The surface that the binder covered on cyclic pyranopterin monophosphate synthase, from Agaricomycetes, was built around a short helix bearing several nonpolar side chains and the acidic loop that followed it, with other helices and strands at its edges. The binder was an antibody Fv with a heavy and a light chain, and its variants were ranked in turn, each against the best design so far. Nothing was measured experimentally: all structures and effects on binding were computational predictions.

The target sequence was: MVDVSDKSVTKRTATAIGRIYIPPIAYDLVVSDYPVDNDNAVEDGKTEAKTKALRKGDALTAAQLAAIMGSKKTHDLIPLCHPLPLTKVAVTLTPERDENVSGTHRHSIKCQATVTTEGKTGVEMEALTAVSVGLLTVWDMLKAVAGKEMVIGDIYVSEKSGGRSGDFSLSR

The starting design was: VH: QITLKESGPTLVKPTQTLTLTCTVSGFELAKRIMHWIRQPPGKALEWLGVIYIMGHIYYNAAFMSRLTITKDNSKNQVVLTMNNMDPVDTATYYCARFKLLTLALDYWGQGTLVTVSS VL: DIQMTQSPSSLSASVGDRVTITCKASQDIDGKLAWYQQKPGKAPKLLIYDASSRFTGVPDRFSGSGYGTDFTFTISSLQPEDIATYFCQQSDALPYTFGQGTKLEIK

Here is the predicted structure of the unmutated complex.
């Protein structure tokens, strides 16, 4: 636990970024308005409700909320983190697609969290926790269709300001 | 009633380009994932490719240099184009609808036999 | 690519017999396996999805089981209209791949 009794109170921000890599079908589900209709009358109510929650933005909205709530619980999860009064938590989740040299597409959801406090310590752990919880929520929402093809990774602090270590920005 | 129907030429000469049209009814093409599959006579089915709802496409690597899949949602049509046809490409060609909840091809067209010969 | 090995390649049985067909995947596909029926000159029809779930309108005599790499398709009491080729398909990874089929004939 870091002693901050000698530090000045300043506005401190941190931005973290991370990604979940997903198969094409999971990506299409996330970005599309895929219908939940009963063309075959055999579907049960749980399956229908889960499909509705997965389609167009609903999974990303759930992940955004979970990320925000997760950032506020960082001190409960990370033993050496102090409780911090967060003044702003901004989370975005953005579908991304790029092509590789084999002609296949690589698909991901980028989670970006920017956390702000006024206090004596930085908030990079709160930003990292937000991203981590957001991506875990995407995993949970997509696991039924994605099978074994999901990877969470590339989690890092991309920017921070207002601390004793100074400002930095890392592009990736 | 959900229907899928493949249409196009039944005889193609080697080196020519095949164009097949899958016309669908009974569902909104704009909101469904569609696949193309073929079956050479007496052989196993071969998956050719998929077009997703937002229009992005995956091809089977074995065929991808020769395949193009497109769709026109306003006409309820999915189009397969295969360049440089060869006698080994003789097969019955199917379009099929994908059902996300089943992870399976729930409705298939009747198929169209395409013969490639001189 | 995930290879699907199906056995037997052909099978002859009498009306009322129990028929069993197997399908083996070259790697773990969980339960992401479908079974299709293809009658001569006709398009395939989906019978079983998710290894064991019957598609709409499929009679109770058709069933499937398995998880991982080993899968079984069963017709509990063969009927004359069941003359067809049956094949499995994995949906765990692209490209989707099919078993070579089992031709079922009535004796």
């Amino acid at each position: 636990m870091v002693d901050v009794s000698d530090k000045s109170v300043t506005k401190r921000t941190a931005t973290a970024i991370g990604r979940i890599y997903i198969p094409p079908i999971a990506y299409d589900l996330v970005v599309s308005d895929y219908p939940v209709d009963n063309d075959n009358a055999v579907e049960d109510g749980k399956t229908e409700a889960k499909t509705k929650a997965l389609r167009k933005g609903d999974a990303l909205t759930a992940a955004q909320l979970a990320a925000i709530m997760g950032s506020k619980k960082t001190h409960d999860l990370i033993p050496l983190c102090h409780p911090l009064p967060l003044t702003k938590v901004a989370v975005t989740l953005t579908p991304e697609r790029d092509e590789n040299v084999s002609g296949t597409h690589r698909h991901s959801i980028k989670c970006q969290a920017t956390v702000t406090t006024e206090g004596k310590t930085g908030v990079e752990m709160e930003a990292l926790t937000a991203v981590s919880v957001g991506l875990l929520t995407v995993w949970d929402m997509l696991k039924a269709v994605a099978g074994k093809e999901m990877v969470i990774g590339d989690i890092y602090v991309s920017e921070k300001s207002g601390g004793r270590s100074g400002d930095f920005s890392l592009s990736r | 009633q959900i229907t899928l129907k493949e249409s196009g030429p039944t005889l193609v000469k080697p080196t020519q380009t095949l164009t097949l049209t899958c016309t669908v009814s009974g569902f909104e093409l704009a909101k469904r994932i569609m696949h193309w599959i073929r079956q050479p006579p007496g052989k196993a089915l071969e998956w050719l490719g998929v077009i997703y709802i937002m229009g992005h496409i995956y091809y089977n690597a074995a065929f991808m240099s020769r395949l193009t899949i497109t769709k026109d949602n306003s006409k309820n049509q999915v189009v397969l184009t295969m360049n440089n046809m060869d006698p080994v490409d003789t097969a019955t060609y199917y379009c099929a609808r994908f059902k996300l909840l089943t992870l399976a091809l729930d409705y298939w067209g009747q198929g169209t036999l395409v013969t490639v010969s001189s | 690519d995930i290879q699907m090995t199906q056995s037997p390649s052909s099978l002859s049985a009498s009306v009322g017999d129990r028929v069993t067909i197997t399908c083996k995947a070259s790697q773990d596909i969980d339960g992401k396996l479908a079974w299709y029926q293809q009658k001569p000159g006709k398009a395939p029809k989906l019978l079983i999805y998710d290894a064991s779930s019957r598609f709409t309108g499929v009679p109770d005599r058709f069933s499937g089981s398995g998880y991982g790499t080993d899968f079984t398709f069963t017709i509990s009491s063969l009927q004359p209209e069941d003359i067809a080729t049956y094949f499995c398909q994995q949906s765990d990874a692209l490209p989707y791949t099919f078993g070579q089929g089992t031709k079922l004939e009535i004796k």

Residues were numbered sequentially along each chain, not by an antibody convention. In the starting model, heavy Tyr52 in CDR-H2 lay against target Pro24, Ile25 and Asp28, while heavy Leu100 in CDR-H3 met target Ile25, Leu29, Tyr34 and Val145. Heavy Lys31 and Arg32 in CDR-H1 formed salt bridges with the acidic loop, and light Asp30 paired with target Lys148.

The first trial modeled heavy Ile33→Leu together with heavy Tyr107→Trp, and the pair appeared to impair binding. Heavy Ile33, in CDR-H1, had rested on target Tyr34, while heavy Tyr107, in CDR-H3, had only grazed target Asp39. The variant could not be placed reliably on the target, so its contacts could not show whether the altered branching or the larger ring was responsible.

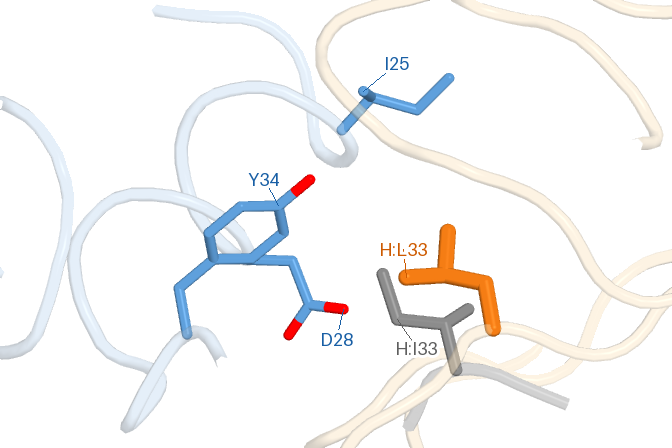
Heavy Ile33→Leu is shown near target Ile25, Asp28 and Tyr34, with the old side chain gray, the new one orange and the target residues blue. The close-ups each come from a single predicted structure, whose polar contacts are dashed; the text counts only contacts that most of the models share.

Heavy His56→Thr, in CDR-H2, seemed to help predicted binding greatly. The histidine had made only glancing contact with target Pro24, Arg97 and His107. Threonine packed against target Pro24, His105 and His107 and formed hydrogen bonds with Arg97 and His107. The backbone of heavy Met54 also gained a hydrogen bond to target Arg97, although heavy Lys99 lost its salt bridge with target Glu43. A compact side chain offering both a hydroxyl and a methyl group probably fitted this partly polar patch better than a ring did. The replacement was carried forward.

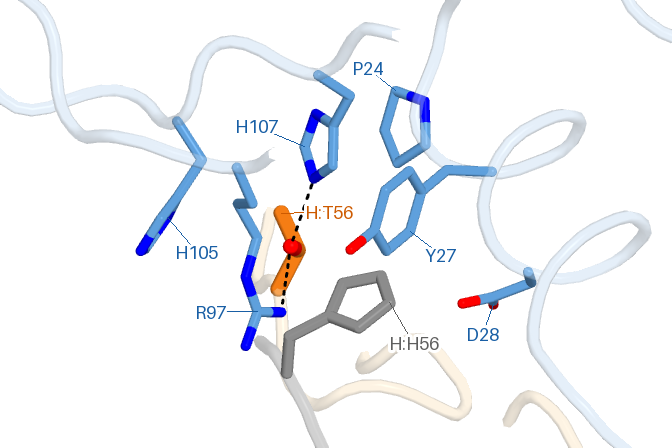
Heavy His56→Thr is shown with target Pro24, Arg97, His105 and His107.

When heavy Arg32→Asn and heavy Gly55→Tyr were put into the binder, predicted affinity fell sharply. The arginine had formed a hydrogen bond with target Tyr34, lain against Pro35 and paired with Asp37, while the glycine, in CDR-H2, had brushed target Arg97. Neither new residue kept a consistent contact. Asparagine may have offered too little surface to the proline, or tyrosine may have strained a turn suited to glycine, but the trial did not separate these possibilities.

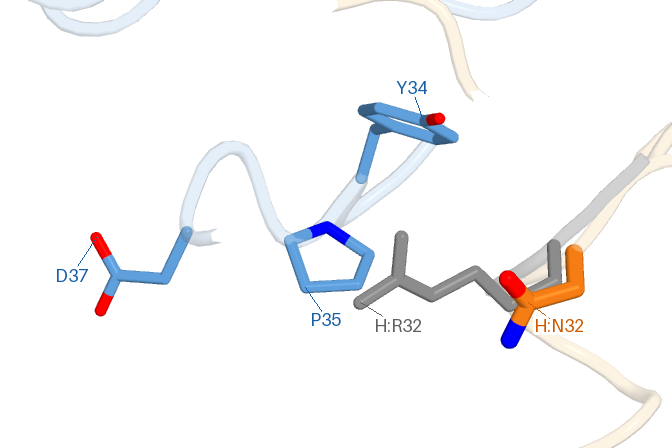
Heavy Arg32→Asn is shown with target Tyr34, Pro35 and Asp37.

With light Asp30→Ile and light Phe55→Leu, affinity was expected to decrease greatly. In CDR-L1, isoleucine could not maintain the aspartate's salt bridge and scarcely reached target Lys148. In CDR-L2, the phenylalanine's packing against target Asp39 gave way to faint leucine contacts with target Ala41 and Val42. Either the lost charge pair or the lost aromatic surface could have accounted for the decline.

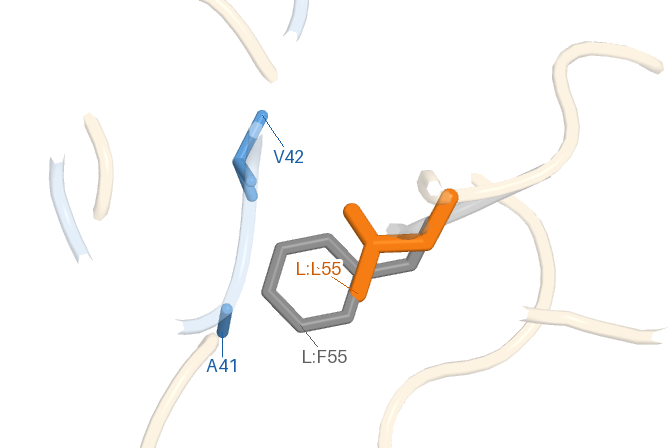
Light Phe55→Leu is shown near target Ala41 and Val42, with the old binder laid onto the new pose.

Binding with heavy Tyr58→Phe and heavy Leu101→Ile was predicted to worsen markedly. The tyrosine, in CDR-H2, had packed against target Pro24, and the leucine, in CDR-H3, against target Thr51 and Leu54. One replacement merely removed a hydroxyl and the other moved a branch toward the backbone, yet no dependable pose emerged, leaving the cause unresolved.

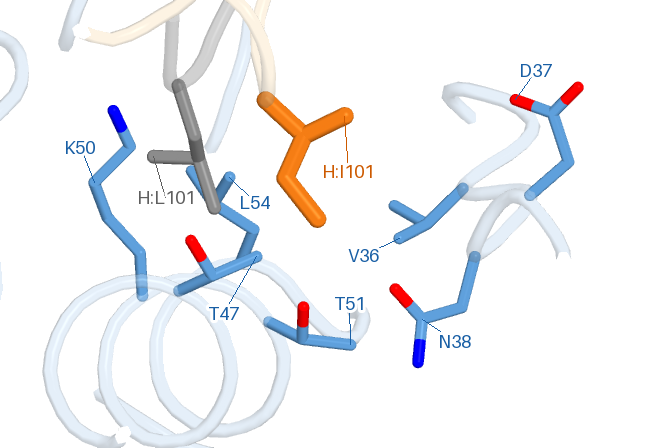
Heavy Leu101→Ile is shown among target Val36, Thr47, Thr51 and Leu54.

The next model carried heavy Met54→Ser, which appeared to weaken binding. In CDR-H2, methionine had stretched across target Tyr27, Val31 and Ser32, with backbone hydrogen bonds to target Asp28 and Arg97. Serine kept the backbone bond to Asp28 and bonded to it through its hydroxyl as well, but gave up the packing and the bond to Arg97. The added polar contact apparently did not compensate for the loss of a long nonpolar side chain against the helix, and methionine stayed.

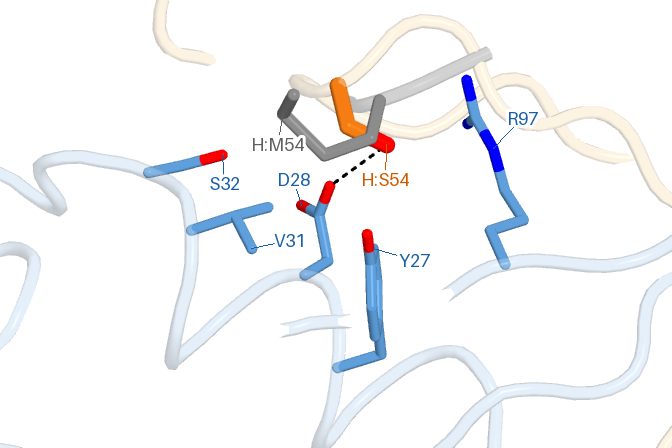
Heavy Met54→Ser is shown with target Tyr27, Asp28, Val31, Ser32 and Arg97.

Heavy Arg32→His seemed roughly neutral for predicted binding. Histidine still lay against target Pro35, but lacked the arginine's hydrogen bond to target Tyr34 and salt bridge with Asp37. This suggested that covering the proline mattered more than those polar contacts, which often contribute little where water competes for them. The best design so far was unchanged.

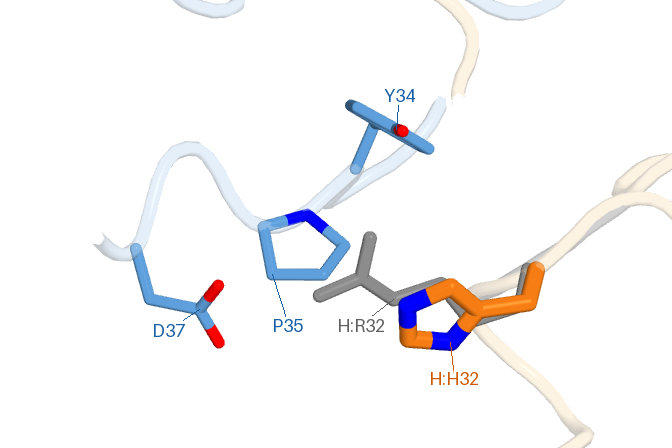
Heavy Arg32→His is shown with target Tyr34, Pro35 and Asp37.

When heavy Arg32→Phe was introduced, computed affinity rose. Phenylalanine likewise retained only the contact with target Pro35. Elsewhere, heavy Leu100 gained packing against target Asp28, heavy Leu101 against Val36 and light Phe55 against Asn40, while heavy Leu100 lost its backbone hydrogen bond to target Tyr34. Aromatic rings stack well on proline, and a nonpolar ring plausibly did so better than the smaller, more polar histidine, while asparagine had no ring to offer. Heavy Phe32 joined Thr56 in the best design so far.

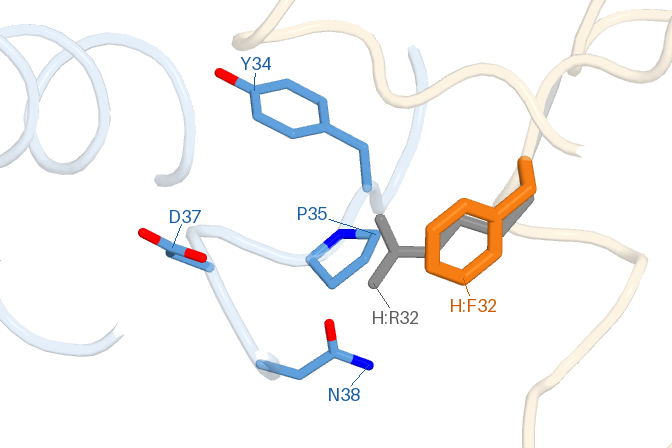
Heavy Arg32→Phe is shown with target Tyr34, Pro35, Asp37 and Asn38.

With heavy Tyr52→Phe, affinity was expected to drop steeply. The tyrosine had covered target Pro24, Ile25 and Asp28, and without its hydroxyl the binder found no convincing placement. No hydrogen bond from that hydroxyl to the target had been evident, so the contacts did not explain the size of the loss.

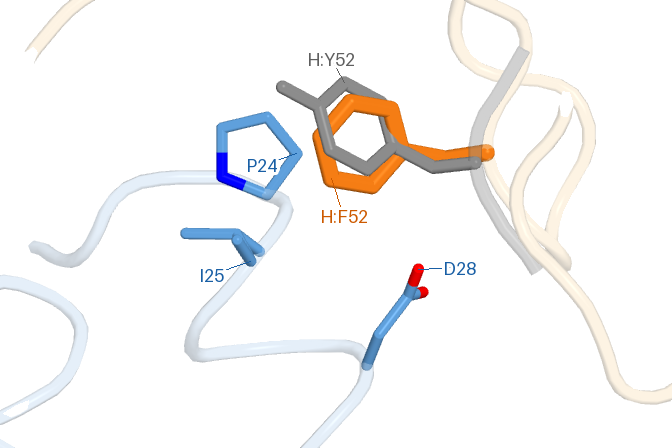
Heavy Tyr52→Phe is shown near target Pro24, Ile25 and Asp28, with the variant laid onto the earlier design's pose.

Binding with heavy Tyr58→Leu and heavy Lys99→Asp was predicted to improve. Leucine only skimmed target Pro24, where tyrosine had packed. In CDR-H3, lysine had made marginal contact with target Asp37, Asn38 and Asp39, and aspartate did so with Asn38 alone. The gains lay elsewhere: heavy Leu101 reached target Lys52, and the framework residue light Tyr49 packed against and hydrogen-bonded to target Glu48. The local contacts did not explain the benefit, especially with a negative charge placed near an acidic loop, although a small resettling of the binder may have contributed. Both replacements were kept, and neither could be credited alone.

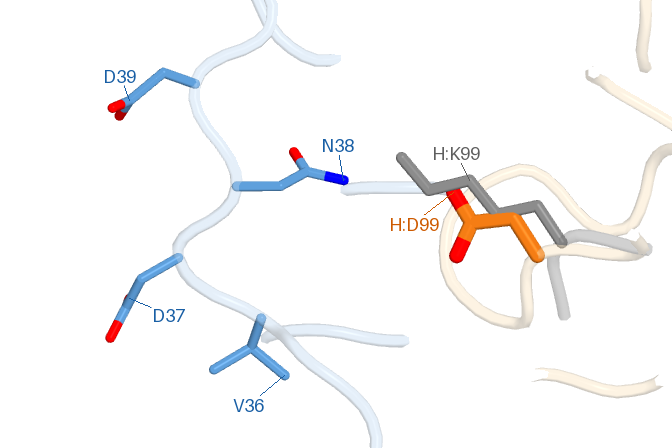
Heavy Lys99→Asp is shown with target Val36, Asp37, Asn38 and Asp39.

Heavy Lys31→Ile was modeled next, and it appeared to impair binding. Lysine had lain along target Asp33 and Pro35 and formed a salt bridge with Asp33, whereas isoleucine kept only the proline contact. The hydrogen bond between light Tyr49 and target Glu48 also disappeared. This position seemed to benefit from a long side chain that could bring a positive charge to the aspartate, and lysine was retained.

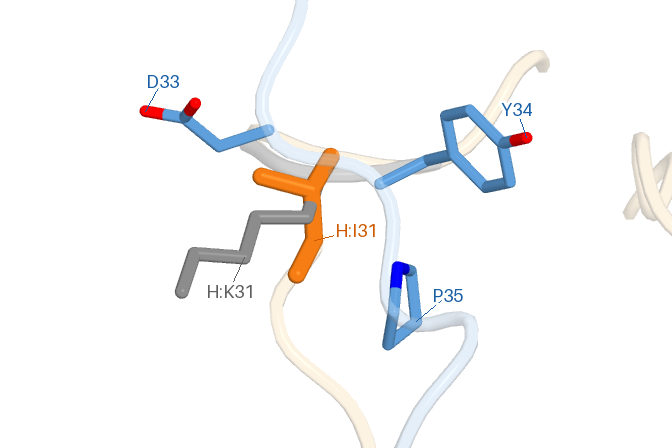
Heavy Lys31→Ile is shown with target Asp33, Tyr34 and Pro35.

Heavy Leu100→Arg seemed to hurt predicted binding severely. Leucine had nestled among target Ile25, Asp28, Leu29 and Tyr34. Arginine still met Leu29 and Tyr34, but left Ile25 and Asp28 and extended to target Leu54, hydrogen-bonding to its backbone. The binder shifted, and heavy Lys31 lost its salt bridge with target Asp33. This largely nonpolar site probably could not house a long, charged side chain without disturbing the surrounding interface.

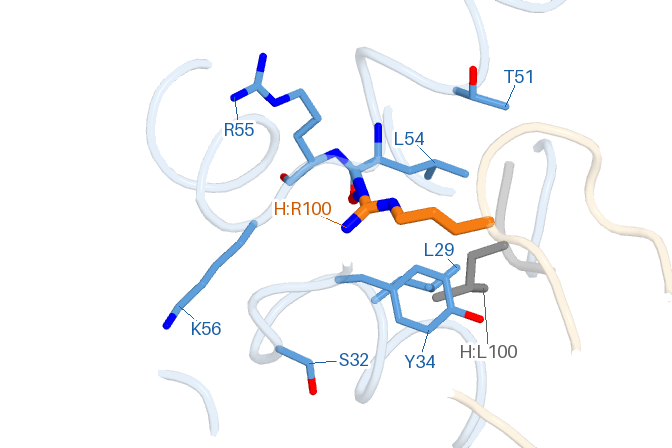
Heavy Leu100→Arg is shown among target Leu29, Tyr34, Thr51 and Leu54.

When heavy Tyr52→Leu was put into the binder, predicted affinity fell a long way. Leucine touched the same target residues as tyrosine, Pro24, Ile25 and Asp28, but its neighbors rearranged. Heavy Ile33 gained contact with target Leu29 and Tyr34, while heavy Ile53 lost its packing against target Asp28 and heavy Lys31 parted from target Asp33. Reaching the same partners was apparently not enough to reproduce the tyrosine's fit.

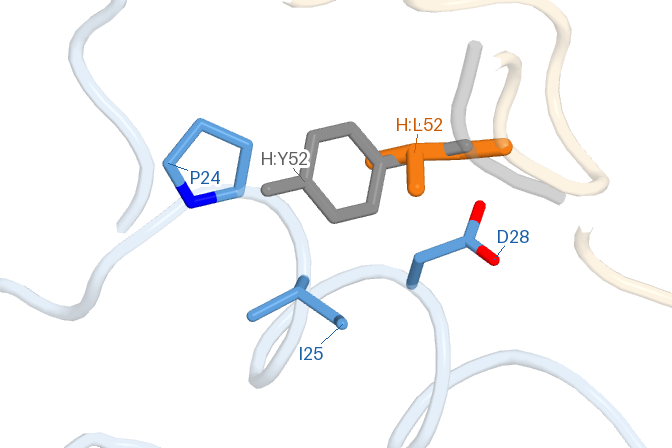
Heavy Tyr52→Leu is shown with target Pro24, Ile25 and Asp28.

With heavy Tyr52→Trp and heavy Ile53→Thr, affinity was expected to decrease greatly. Beside the tyrosine's patch on the helix, the isoleucine had packed against target Asp28 and Ser32 and made a backbone hydrogen bond to Asp28. The variant gave no trustworthy pose. A bulkier ring, a more polar neighbor or both could have disrupted this part of CDR-H2.

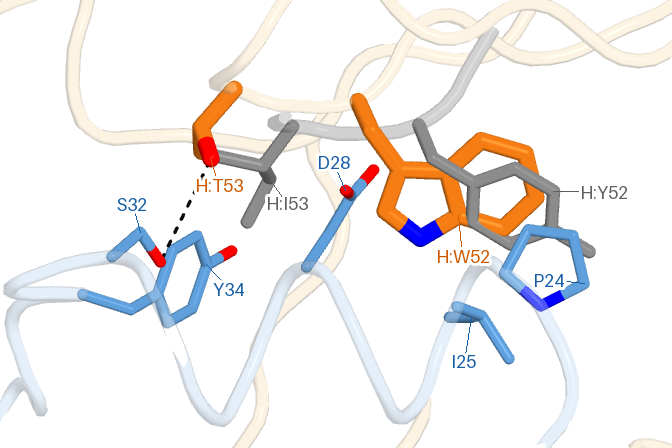
Heavy Tyr52→Trp and heavy Ile53→Thr are shown with target Pro24, Ile25, Asp28, Ser32 and Tyr34.

Binding with heavy Tyr52→Asn was predicted to worsen sharply. The ring that had covered target Pro24, Ile25 and Asp28 was exchanged for a short amide, and the binder's placement again became uncertain. Taken with phenylalanine and leucine, this suggested that neither aromatic character, nonpolar bulk nor polarity sufficed alone, and that the position favored tyrosine's particular combination of ring and hydroxyl.

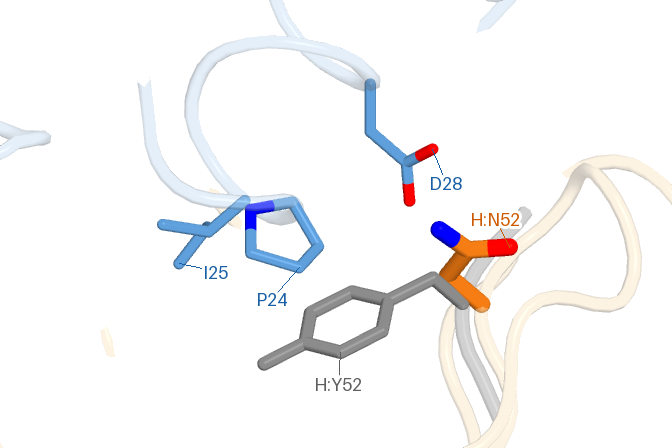
Heavy Tyr52→Asn is shown near target Pro24, Ile25 and Asp28, with the variant laid onto the earlier design's pose.

The best design overall came from the tenth trial and carried heavy Arg32→Phe, His56→Thr, Tyr58→Leu and Lys99→Asp, with the light chain unchanged. It ranked far above the start in predicted binding, and its interface was modeled with confidence.

Its sequence was: VH: QITLKESGPTLVKPTQTLTLTCTVSGFELAKFIMHWIRQPPGKALEWLGVIYIMGTILYNAAFMSRLTITKDNSKNQVVLTMNNMDPVDTATYYCARFDLLTLALDYWGQGTLVTVSS VL: DIQMTQSPSSLSASVGDRVTITCKASQDIDGKLAWYQQKPGKAPKLLIYDASSRFTGVPDRFSGSGYGTDFTFTISSLQPEDIATYFCQQSDALPYTFGQGTKLEIK

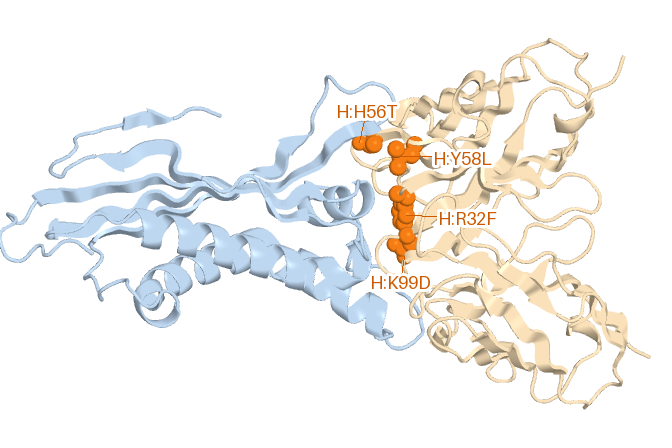
The whole final complex is shown with the target pale blue, the binder pale orange and the side chains that differ from the start as orange spheres.

On this target, the predictions favored a binder that covered the helix from Pro24 to Val31 with closely fitted, largely nonpolar side chains: tyrosine at heavy 52, methionine at heavy 54 and leucine at heavy 100, supported by heavy Ile53 and Phe98. Around that center, they favored a small hydrogen-bonding threonine at heavy 56 facing target His107, a nonpolar aromatic ring at heavy 32 over target Pro35, and a positive lysine at heavy 31 beside target Asp33. Heavy Leu58 and Asp99 were favored as a pair. Heavy Leu101 and light Tyr49 engaged the target helix bearing Glu48, and light Asp30 and Asp92 paired with target Lys148, although their individual contributions were not isolated.

The predictions disfavored every replacement tried at heavy Tyr52, a charged arginine at heavy 100, a short polar side chain at heavy 54 and a nonpolar one at heavy 31. They also argued against assuming that a conservative replacement was harmless, or that an acidic loop called for positive charge at every nearby position.